# Fitting a nanobody to a Brucella DUF2285 protein

How can a binder cover exposed hydrophobic side chains while accommodating the charges beside them? A helical site on the DUF2285 domain-containing protein from Brucella poses this problem.

Target: MNTVPAFEESPPFVDAITSYDLQHRITYLRLLDAQDDGADWREAVKIILGLDAASDPDFAKRVHDNHLARAEWMTKIGWRYLLEGRYAH

Starting nanobody: QVQLQESGGGLVQAGGSLRLSCAASGTIEGLNAMGWYRQAPGKEREFVATIDSRGSTDYADSVKGRFTISRDNAKNTVYLQMNSLKPEDTAVYYCAVLDLYPDIKPYWGQGTQVTVSS

Backbone model:
Amino acid sequence: MNTVPAFEESPPFVDAITSYDLQHRITYLRLLDAQDDGADWREAVKIILGLDAASDPDFAKRVHDNHLARAEWMTKIGWRYLLEGRYAH
Amino acid sequence: QVQLQESGGGLVQAGGSLRLSCAASGTIEGLNAMGWYRQAPGKEREFVATIDSRGSTDYADSVKGRFTISRDNAKNTVYLQMNSLKPEDTAVYYCAVLDLYPDIKPYWGQGTQVTVSS
């Protein structure tokens, strides 16, 4: 938890690997792993991002969903860009 | 450190099929992606297919419907089933693995030749 990078409400959604993606790749991997394990999103966001869904559930849900959506883009497209050495400027 | 060994290439007539394999040895930890690229003489290496550790796949438009990528996580092996082969598929096919944890680390195989005769 203490090693979680500072995060925004949403990663930039662009068709390129961003510095944000590089900084948060572990967060993305952990969110995907939690989803594959069937974890409740409230538990996932608490454990992975340190967000307490009870105090602001709408914000926590947006953060969770936005980062998971970017993580899914990473699995379909972004990993290929990393293999090819393609990064945003 | 990861080492990659491709196999299954060869000479085949147009319309035929080949199945490529790539076994990864060494330590692969965490989530990873595996894929196939190809390079024809005088051309740039191009993307063919990728599959991540969750089984999500993506294909180049030129191979969709003809090629199928799959993986066996227990064996750290990725496969490319190539059906309805065309002379334009002639290339050296490279296996690639991207290890994503703890550091982003790409690995490339030495390549296997696929030749499709008309």
């Amino acid at each position: 938890m203490n090693t979680v990078p500072a995060f925004e409400e949403s990663p930039p959604f662009v068709d390129a690997i961003t510095s944000y993606d590089l900084q948060h790749r572990i967060t993305y991997l952990r969110l995907l792993d939690a989803q594959d394990d069937g974890a409740d999103w409230r538990e996932a966001v608490k454990i992975i991002l340190g967000l307490d869904a009870a105090s602001d559930p709408d914000f926590a849900k947006r953060v969770h969903d936005n980062h998971l959506a970017r993580a899914e883009w990473m699995t379909k497209i972004g990993w290929r860009y990393l293999l090819e050495g393609r990064y945003a400027h | 450190q990861v080492q990659l060994q491709e196999s299954g290439g060869g000479l085949v007539q147009a319309g035929g099929s080949l199945r490529l394999s790539c076994a990864a040895s060494g330590t692969i930890e965490g989530l990873n992606a595996m894929g196939w690229y190809r390079q024809a003489p005088g051309k740039e290496r191009e993307f063919v297919a990728t599959i991540d550790s969750r089984g999500s796949t993506d294909y180049a438009d030129s191979v969709k419907g003809r090629f199928t990528i799959s993986r066996d996580n227990a064996k750290n092996t990725v496969y490319l089933q190539m059906n309805s082969l065309k002379p334009e598929d002639t290339a050296v096919y490279y296996c690639a693995v991207l290890d994503l944890y703890p550091d982003i680390k790409p690995y490339w195989g030495q390549g296997t030749q696929v030749t499709v005769s008309s």

All structures and binding effects here are model predictions, not experimental findings. Numbering is sequential along each chain, without an antibody scheme. Changed residues always belong to the binder, and the partners they contact belong to the target.

## Candidate 1

Problem: In the CDR3 loop, Asp103 grazes target Arg25, while Ile104 rests against Arg25 and Leu82. What do Asp103Ser and Ile104Arg do?

Solution: Predicted affinity is lower than at the start, with no reliable pose. Added positive charge may repel target Arg25.

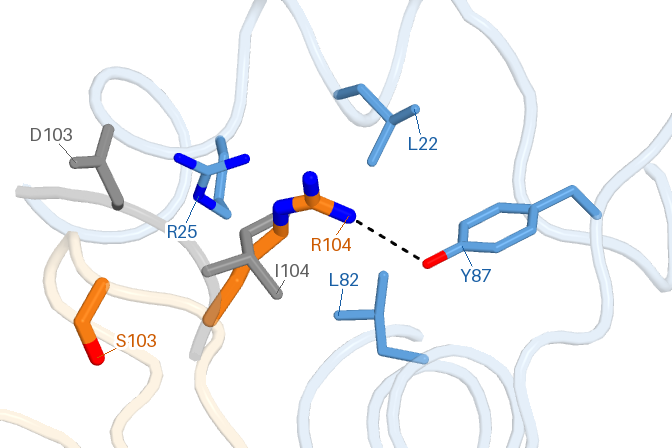
Asp103Ser and Ile104Arg near target Arg25 and Leu82, with old side chains gray, new ones orange and target residues blue. These views use one predicted model apiece and draw its polar contacts as dashes; a bond that most other predictions lack is treated as absent in the text.

## Candidate 2

Problem: Ser56 in CDR2 brushes target Thr75 and Lys76; Tyr101 covers Ile26. How do Ser56Thr and Tyr101Asp fare?

Solution: The calculation strongly disfavors them and cannot place the binder reliably. Aspartate may suit these hydrophobic surroundings poorly.

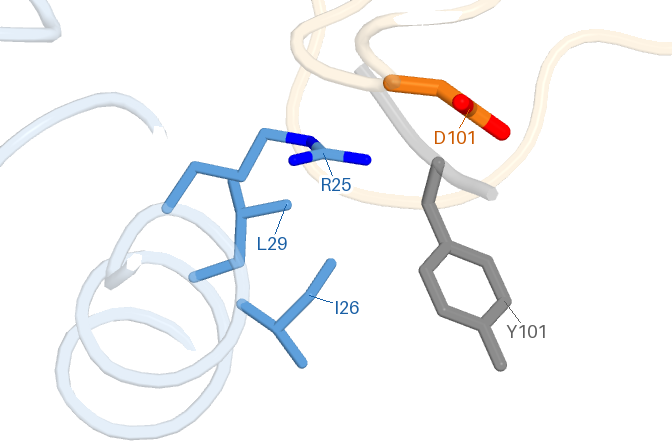
Tyr101Asp, overlaid on the earlier pose, near target Ile26.

## Candidate 3

Problem: Ala33 contacts target Trp79, and Leu98 contacts Trp79, Leu82 and Leu83. What follows from Ala33Arg and Leu98His, plus Ser56Lys and Ile104Val?

Solution: Predicted affinity is much lower. No convincing pose emerges, perhaps because polar groups now face a hydrophobic patch.

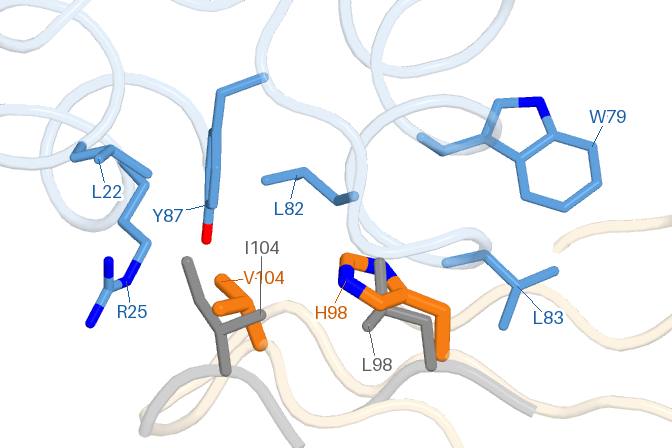
Leu98His and Ile104Val near target Trp79 and Leu82.

## Candidate 4

Problem: Leu100 lies against target Leu29 and Trp79, and Tyr101 against Ile26. Do Leu100Met and Tyr101Gly help?

Solution: They are expected to reduce affinity. Binder Thr50 gains contact with Trp79, but both new residues only skim the target, suggesting looser CDR3 packing.

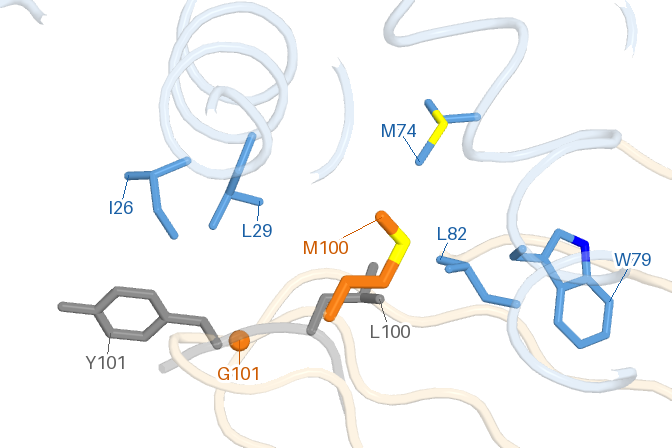
Leu100Met and Tyr101Gly near target Ile26, Leu29 and Trp79.

## Candidate 5

Problem: Asp58 forms a salt bridge with target Arg80; Leu98 and Leu100 share Trp79. What about Ser56Gln, Asp58Tyr, Leu98Glu and Leu100Phe?

Solution: Predicted affinity falls sharply, and the pose is uncertain. Burying glutamate and removing the salt bridge are plausible costs.

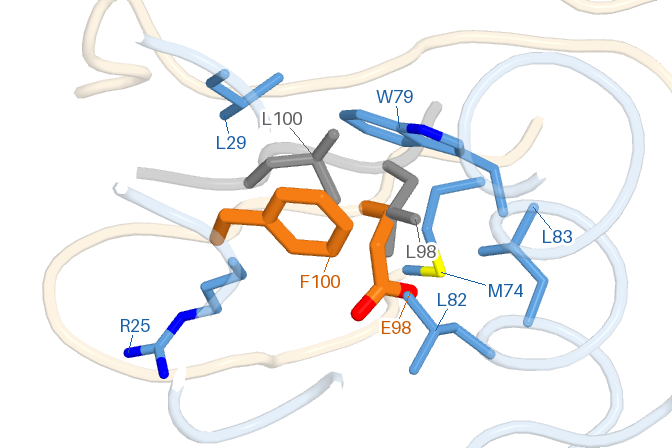
Leu98Glu and Leu100Phe near target Leu29, Trp79 and Leu83.

## Candidate 6

Problem: Leu31 touches target Leu29, Asp52 hydrogen-bonds to Thr75, and Arg54 meets Leu32 and Asp36. How do Leu31Arg, Asp52Asn, Arg54Lys and Tyr101Gly compare?

Solution: Predicted affinity is essentially unchanged, so they are not kept. Arg31 forms salt bridges with target Asp33 and Asp36, while Asn52 retains Thr75 and Lys54 retains Asp36. Binder Leu100 leaves Leu29 and Trp79, possibly cancelling the gain.

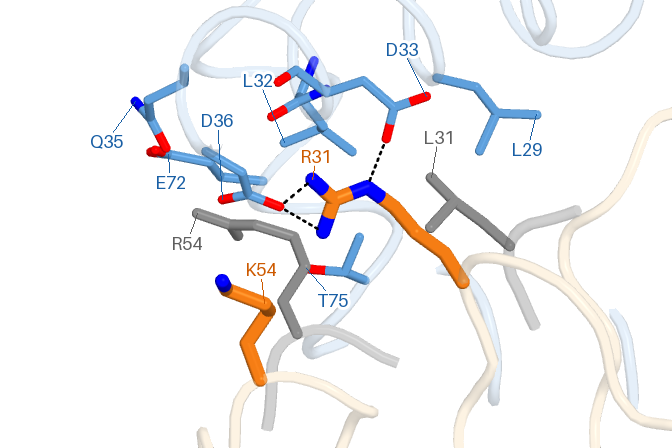
Leu31Arg and Arg54Lys near target Asp33 and Asp36.

## Candidate 7

Problem: Leu98 sits among target Trp79, Leu82 and Leu83, with Tyr101 on Ile26. What do Leu98Tyr and Tyr101Leu bring?

Solution: The pair is disfavored by the calculation and lacks a dependable pose. Tyrosine's hydroxyl may be costly to bury at 98.

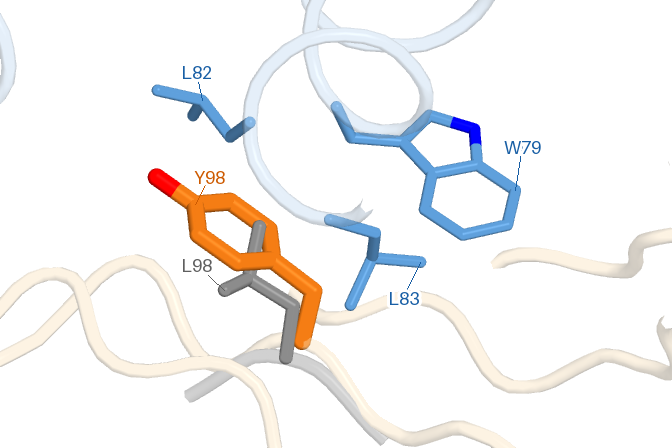
Leu98Tyr near target Trp79, Leu82 and Leu83.

## Candidate 8

Problem: Leu98 and Ile104 both contact target Leu82. What happens on shortening them through Leu98Ala and Ile104Ser?

Solution: Predicted affinity drops. Ser104 makes a backbone hydrogen bond with target Tyr87, but Ala98 misses Trp79 and binder Asp58 loses Arg80. The losses probably outweigh the gains.

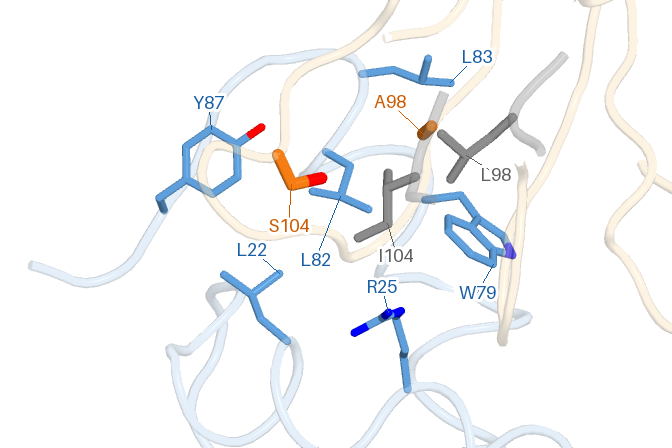
Leu98Ala and Ile104Ser near target Trp79, Leu82 and Tyr87.

## Candidate 9

Problem: Ser56 grazes target Thr75 and Lys76, and Pro106 scarcely reaches Leu83. How do Ser56Asp and Pro106Val fare?

Solution: They are expected to enhance affinity, giving the best design so far. Asp56 forms a salt bridge with target Lys76, and Val106 settles against Leu83. Either firmer contact could contribute.

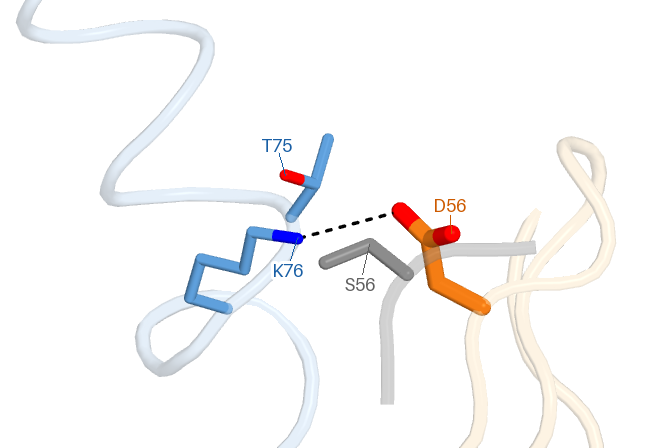
Ser56Asp near target Thr75 and Lys76.

## Candidate 10

Problem: Asp52 now touches target Trp79, and Pro102 makes a backbone hydrogen bond with Arg25. Do Asp52Asn and Pro102Asp help?

Solution: Predicted affinity is lower than for the best design so far. Asn52 adds a hydrogen bond to the backbone of target Thr75, but Asp102 loses the Arg25 bond, a likely cost.

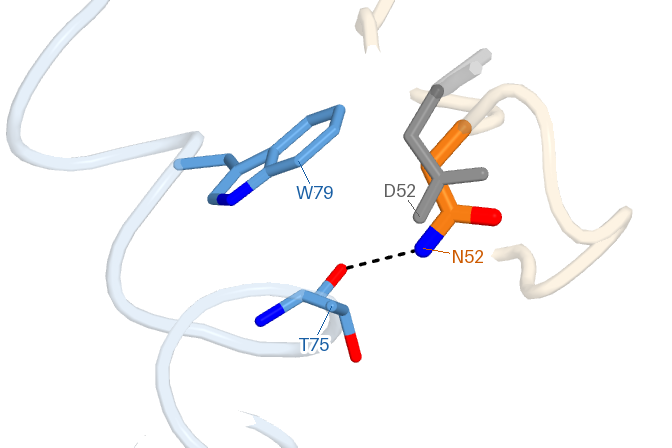
Asp52Asn near target Thr75 and Trp79.

## Candidate 11

Problem: Asp58 pairs with target Arg80, Leu100 and Ile104 meet Arg25, and Tyr101 covers Ile26. What about Asp58Tyr, Leu100Ile, Tyr101Ile and Ile104Lys?

Solution: This set is strongly disfavored by the calculation, with no trustworthy pose. As in candidate 1, positive charge near target Arg25 may contribute.

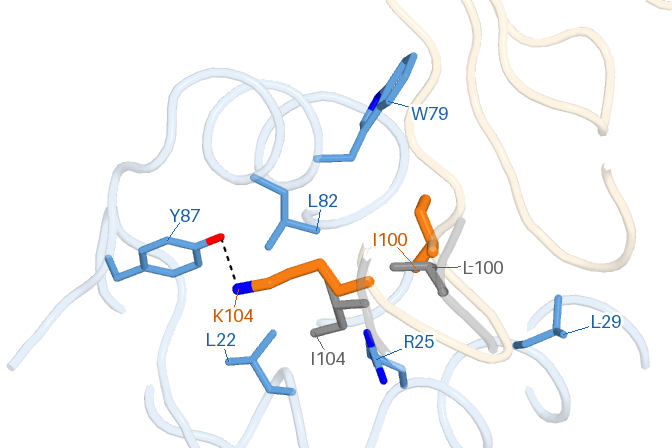
Leu100Ile and Ile104Lys near target Arg25 and Leu29.

## Candidate 12

Problem: Tyr101 contacts target Ile26, and Pro102 bonds to Arg25. What follows from Tyr101Met and Pro102Phe?

Solution: They are expected to reduce affinity. Met101 meets target Leu29 and Phe102 keeps the backbone bond, but the pose shifts. Binder Tyr37 loses its hydrogen bond to Glu84, which may explain the decline.

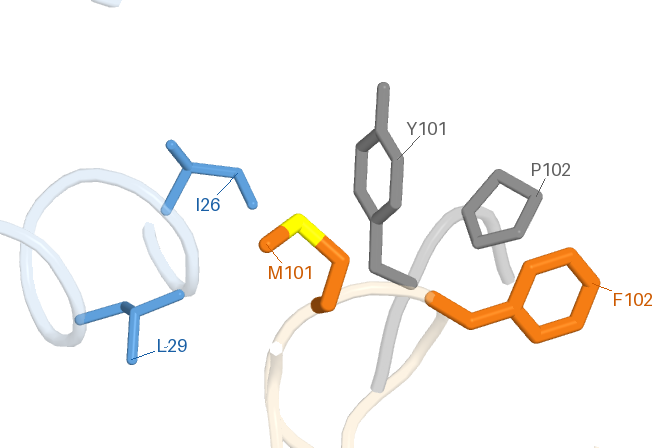
Tyr101Met and Pro102Phe near target Ile26 and Leu29.

## Candidate 13

Problem: Asn32 in CDR1 has no steady partner, while Tyr101 covers target Ile26. What do Asn32Arg and Tyr101Gly do?

Solution: Predicted affinity is higher, and both changes are carried forward. In a shifted pose, Arg32 lies along target Leu32 and Thr75 and forms salt bridges with Asp33 and Asp36. Binder Asp52 pairs with Lys76, while Leu98 leaves Leu82 and Leu83. Gly101 only brushes Leu29. Arginine's long, positively tipped side chain seems well matched here, though neither change is tested alone.

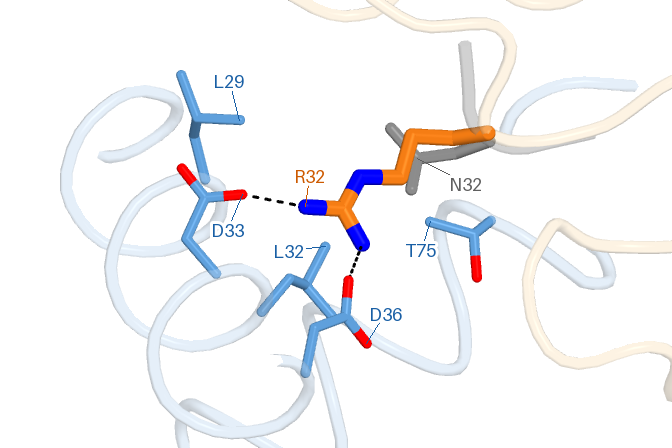
Asn32Arg near target Asp33 and Asp36, with the old binder overlaid on the new pose.

## Candidate 14

Problem: Ala33 rests on target Trp79, and Leu100 on Leu29. How do Ala33Pro and Leu100Met compare with the best design so far?

Solution: Predicted affinity is far lower. Both contacts persist, although binder Asp103 loses a salt bridge to Arg25 and Thr50 leaves Arg80. Contacts hardly explain so large a drop; proline may strain CDR1.

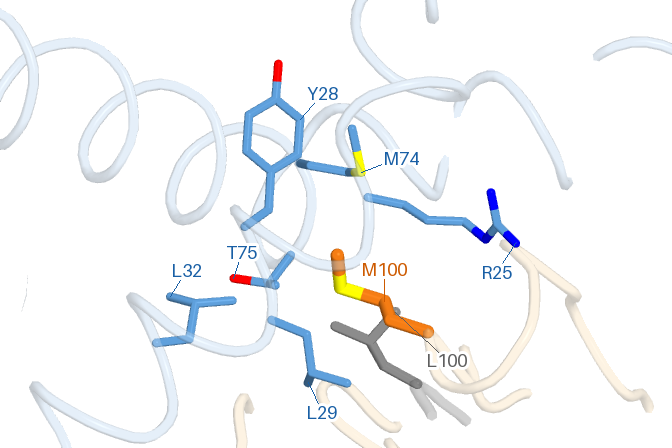
Leu100Met near target Tyr28, Leu29 and Leu32.

## Candidate 15

Problem: Arg32 pairs with target Asp33 and Asp36, and Arg54 hydrogen-bonds to Gln35. What do Arg32Trp and Arg54Gln bring?

Solution: The calculation strongly disfavors them. Trp32 covers target Leu29, Leu32 and Thr75, and Gln54 touches Asp36, but neutral packing apparently cannot replace the salt bridges.

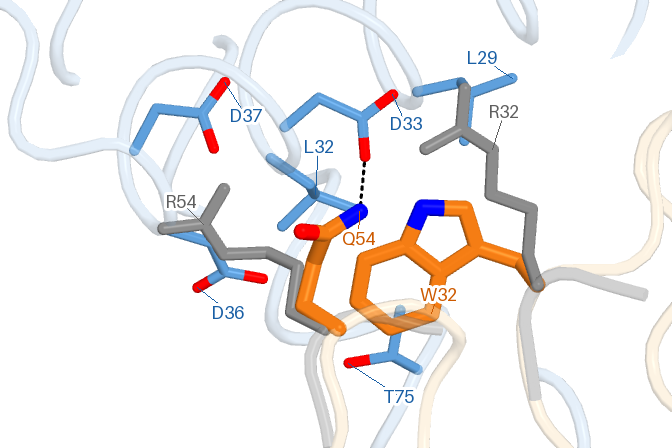
Arg32Trp and Arg54Gln near target Asp33 and Asp36, with the old binder overlaid on the new pose.

## Candidate 16

Problem: Arg32 engages the target's aspartates, Asp58 its Arg80 and Pro102 its Arg25, while Gly101 grazes Leu29. What about Arg32Asn, Asp58Glu, Gly101Asn and Pro102Arg?

Solution: They are expected to reduce affinity greatly. Asn32 makes only glancing contacts while the other three keep their partners, again pointing to the lost salt bridges.

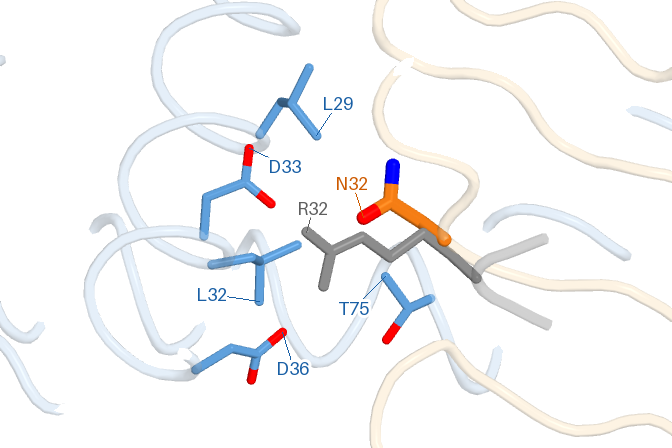
Arg32Asn near target Leu32, Asp33 and Asp36.

## Candidate 17

Problem: Arg32 holds the same aspartates; Ala96 and Val106 contact target Leu83, which Tyr107 brushes. How do Arg32Tyr, Ala96Tyr, Val106Ile and Tyr107Pro fare?

Solution: Predicted affinity falls steeply, leaving no reliable pose. Lost charge, crowding at 96 and backbone distortion by proline are all possible causes.

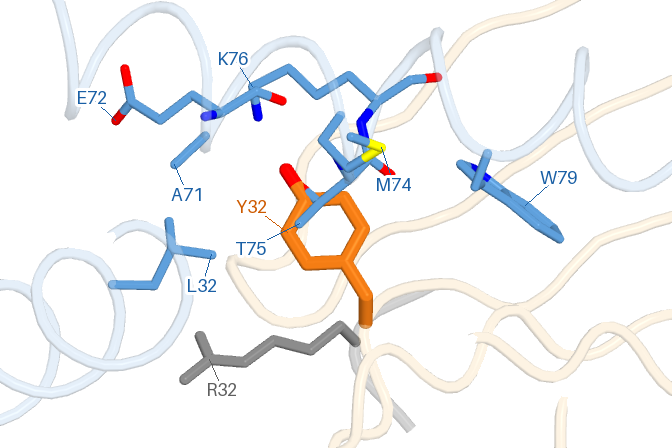
Arg32Tyr, overlaid on the earlier pose, near target Leu32 and Thr75.

## Candidate 18

Problem: Asp52 pairs with target Lys76 and Asp58 with Arg80; Leu98 contacts Thr75 and Trp79, and Leu100 contacts Leu29. What follows from Asp52Asn, Asp58Ile, Leu98Phe and Leu100Met?

Solution: The set is favored by the calculation and kept. Asn52 hydrogen-bonds to target Thr75, and Ile58 lies against Lys76 and Ile77. Phe98 covers Met74, Thr75 and Trp79, while Met100 spans Tyr28, Leu29 and Leu32. Broader packing apparently outweighs the salt bridges lost at binder positions 52, 56 and 58, though no single change can be credited.

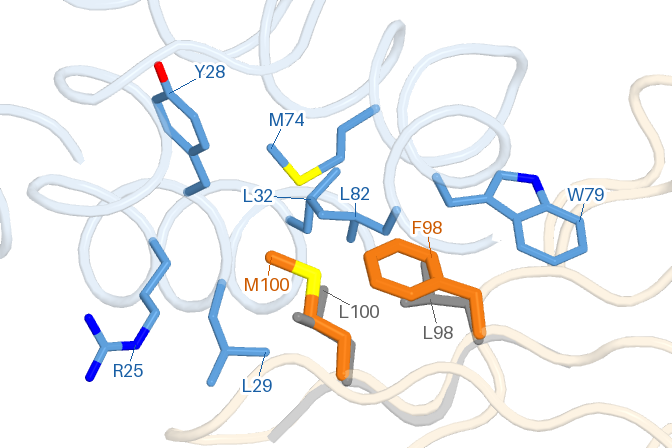
Leu98Phe and Leu100Met near target Tyr28, Leu29, Met74 and Trp79.

## What this target wants

Candidate 18 is the best overall, with predicted affinity far above the start. It carries Asn32Arg, Asp52Asn, Ser56Asp, Asp58Ile, Leu98Phe, Leu100Met, Tyr101Gly and Pro106Val.

Final nanobody: QVQLQESGGGLVQAGGSLRLSCAASGTIEGLRAMGWYRQAPGKEREFVATINSRGDTIYADSVKGRFTISRDNAKNTVYLQMNSLKPEDTAVYYCAVFDMGPDIKVYWGQGTQVTVSS

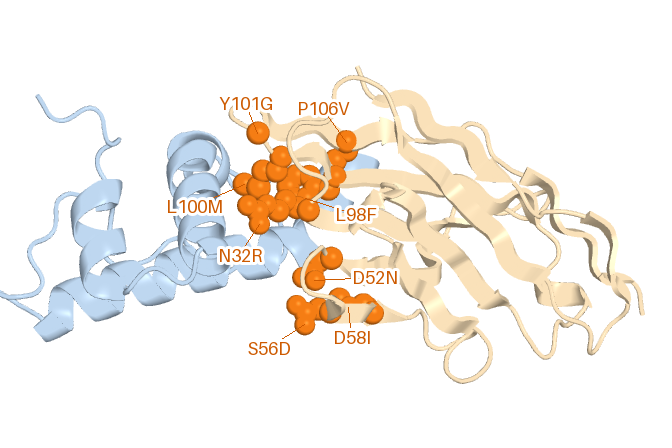
The final complex, with the target pale blue, the binder pale orange and side chains differing from the start as orange spheres.

The predictions favor a hydrophobic center: small Ala33 and Ala96 with larger Phe98 against target Trp79, Met100 against Leu29, and Val106 against Leu82 and Leu83. Around it they favor matched polar groups: binder Arg32 and Arg54 facing the target's aspartates, Asn52 bonding to Thr75, Tyr37 to Glu84, and Asp103 and the backbone at 102 engaging Arg25.

Candidates that remove Arg32, enlarge Ala33 or Ala96, put polar groups at 98 or add positive charge at 104 are all disfavored by the calculation, though each carries other changes too. Context matters: Asp52Asn, Leu100Met and Tyr101Gly each appear in both favored and disfavored combinations.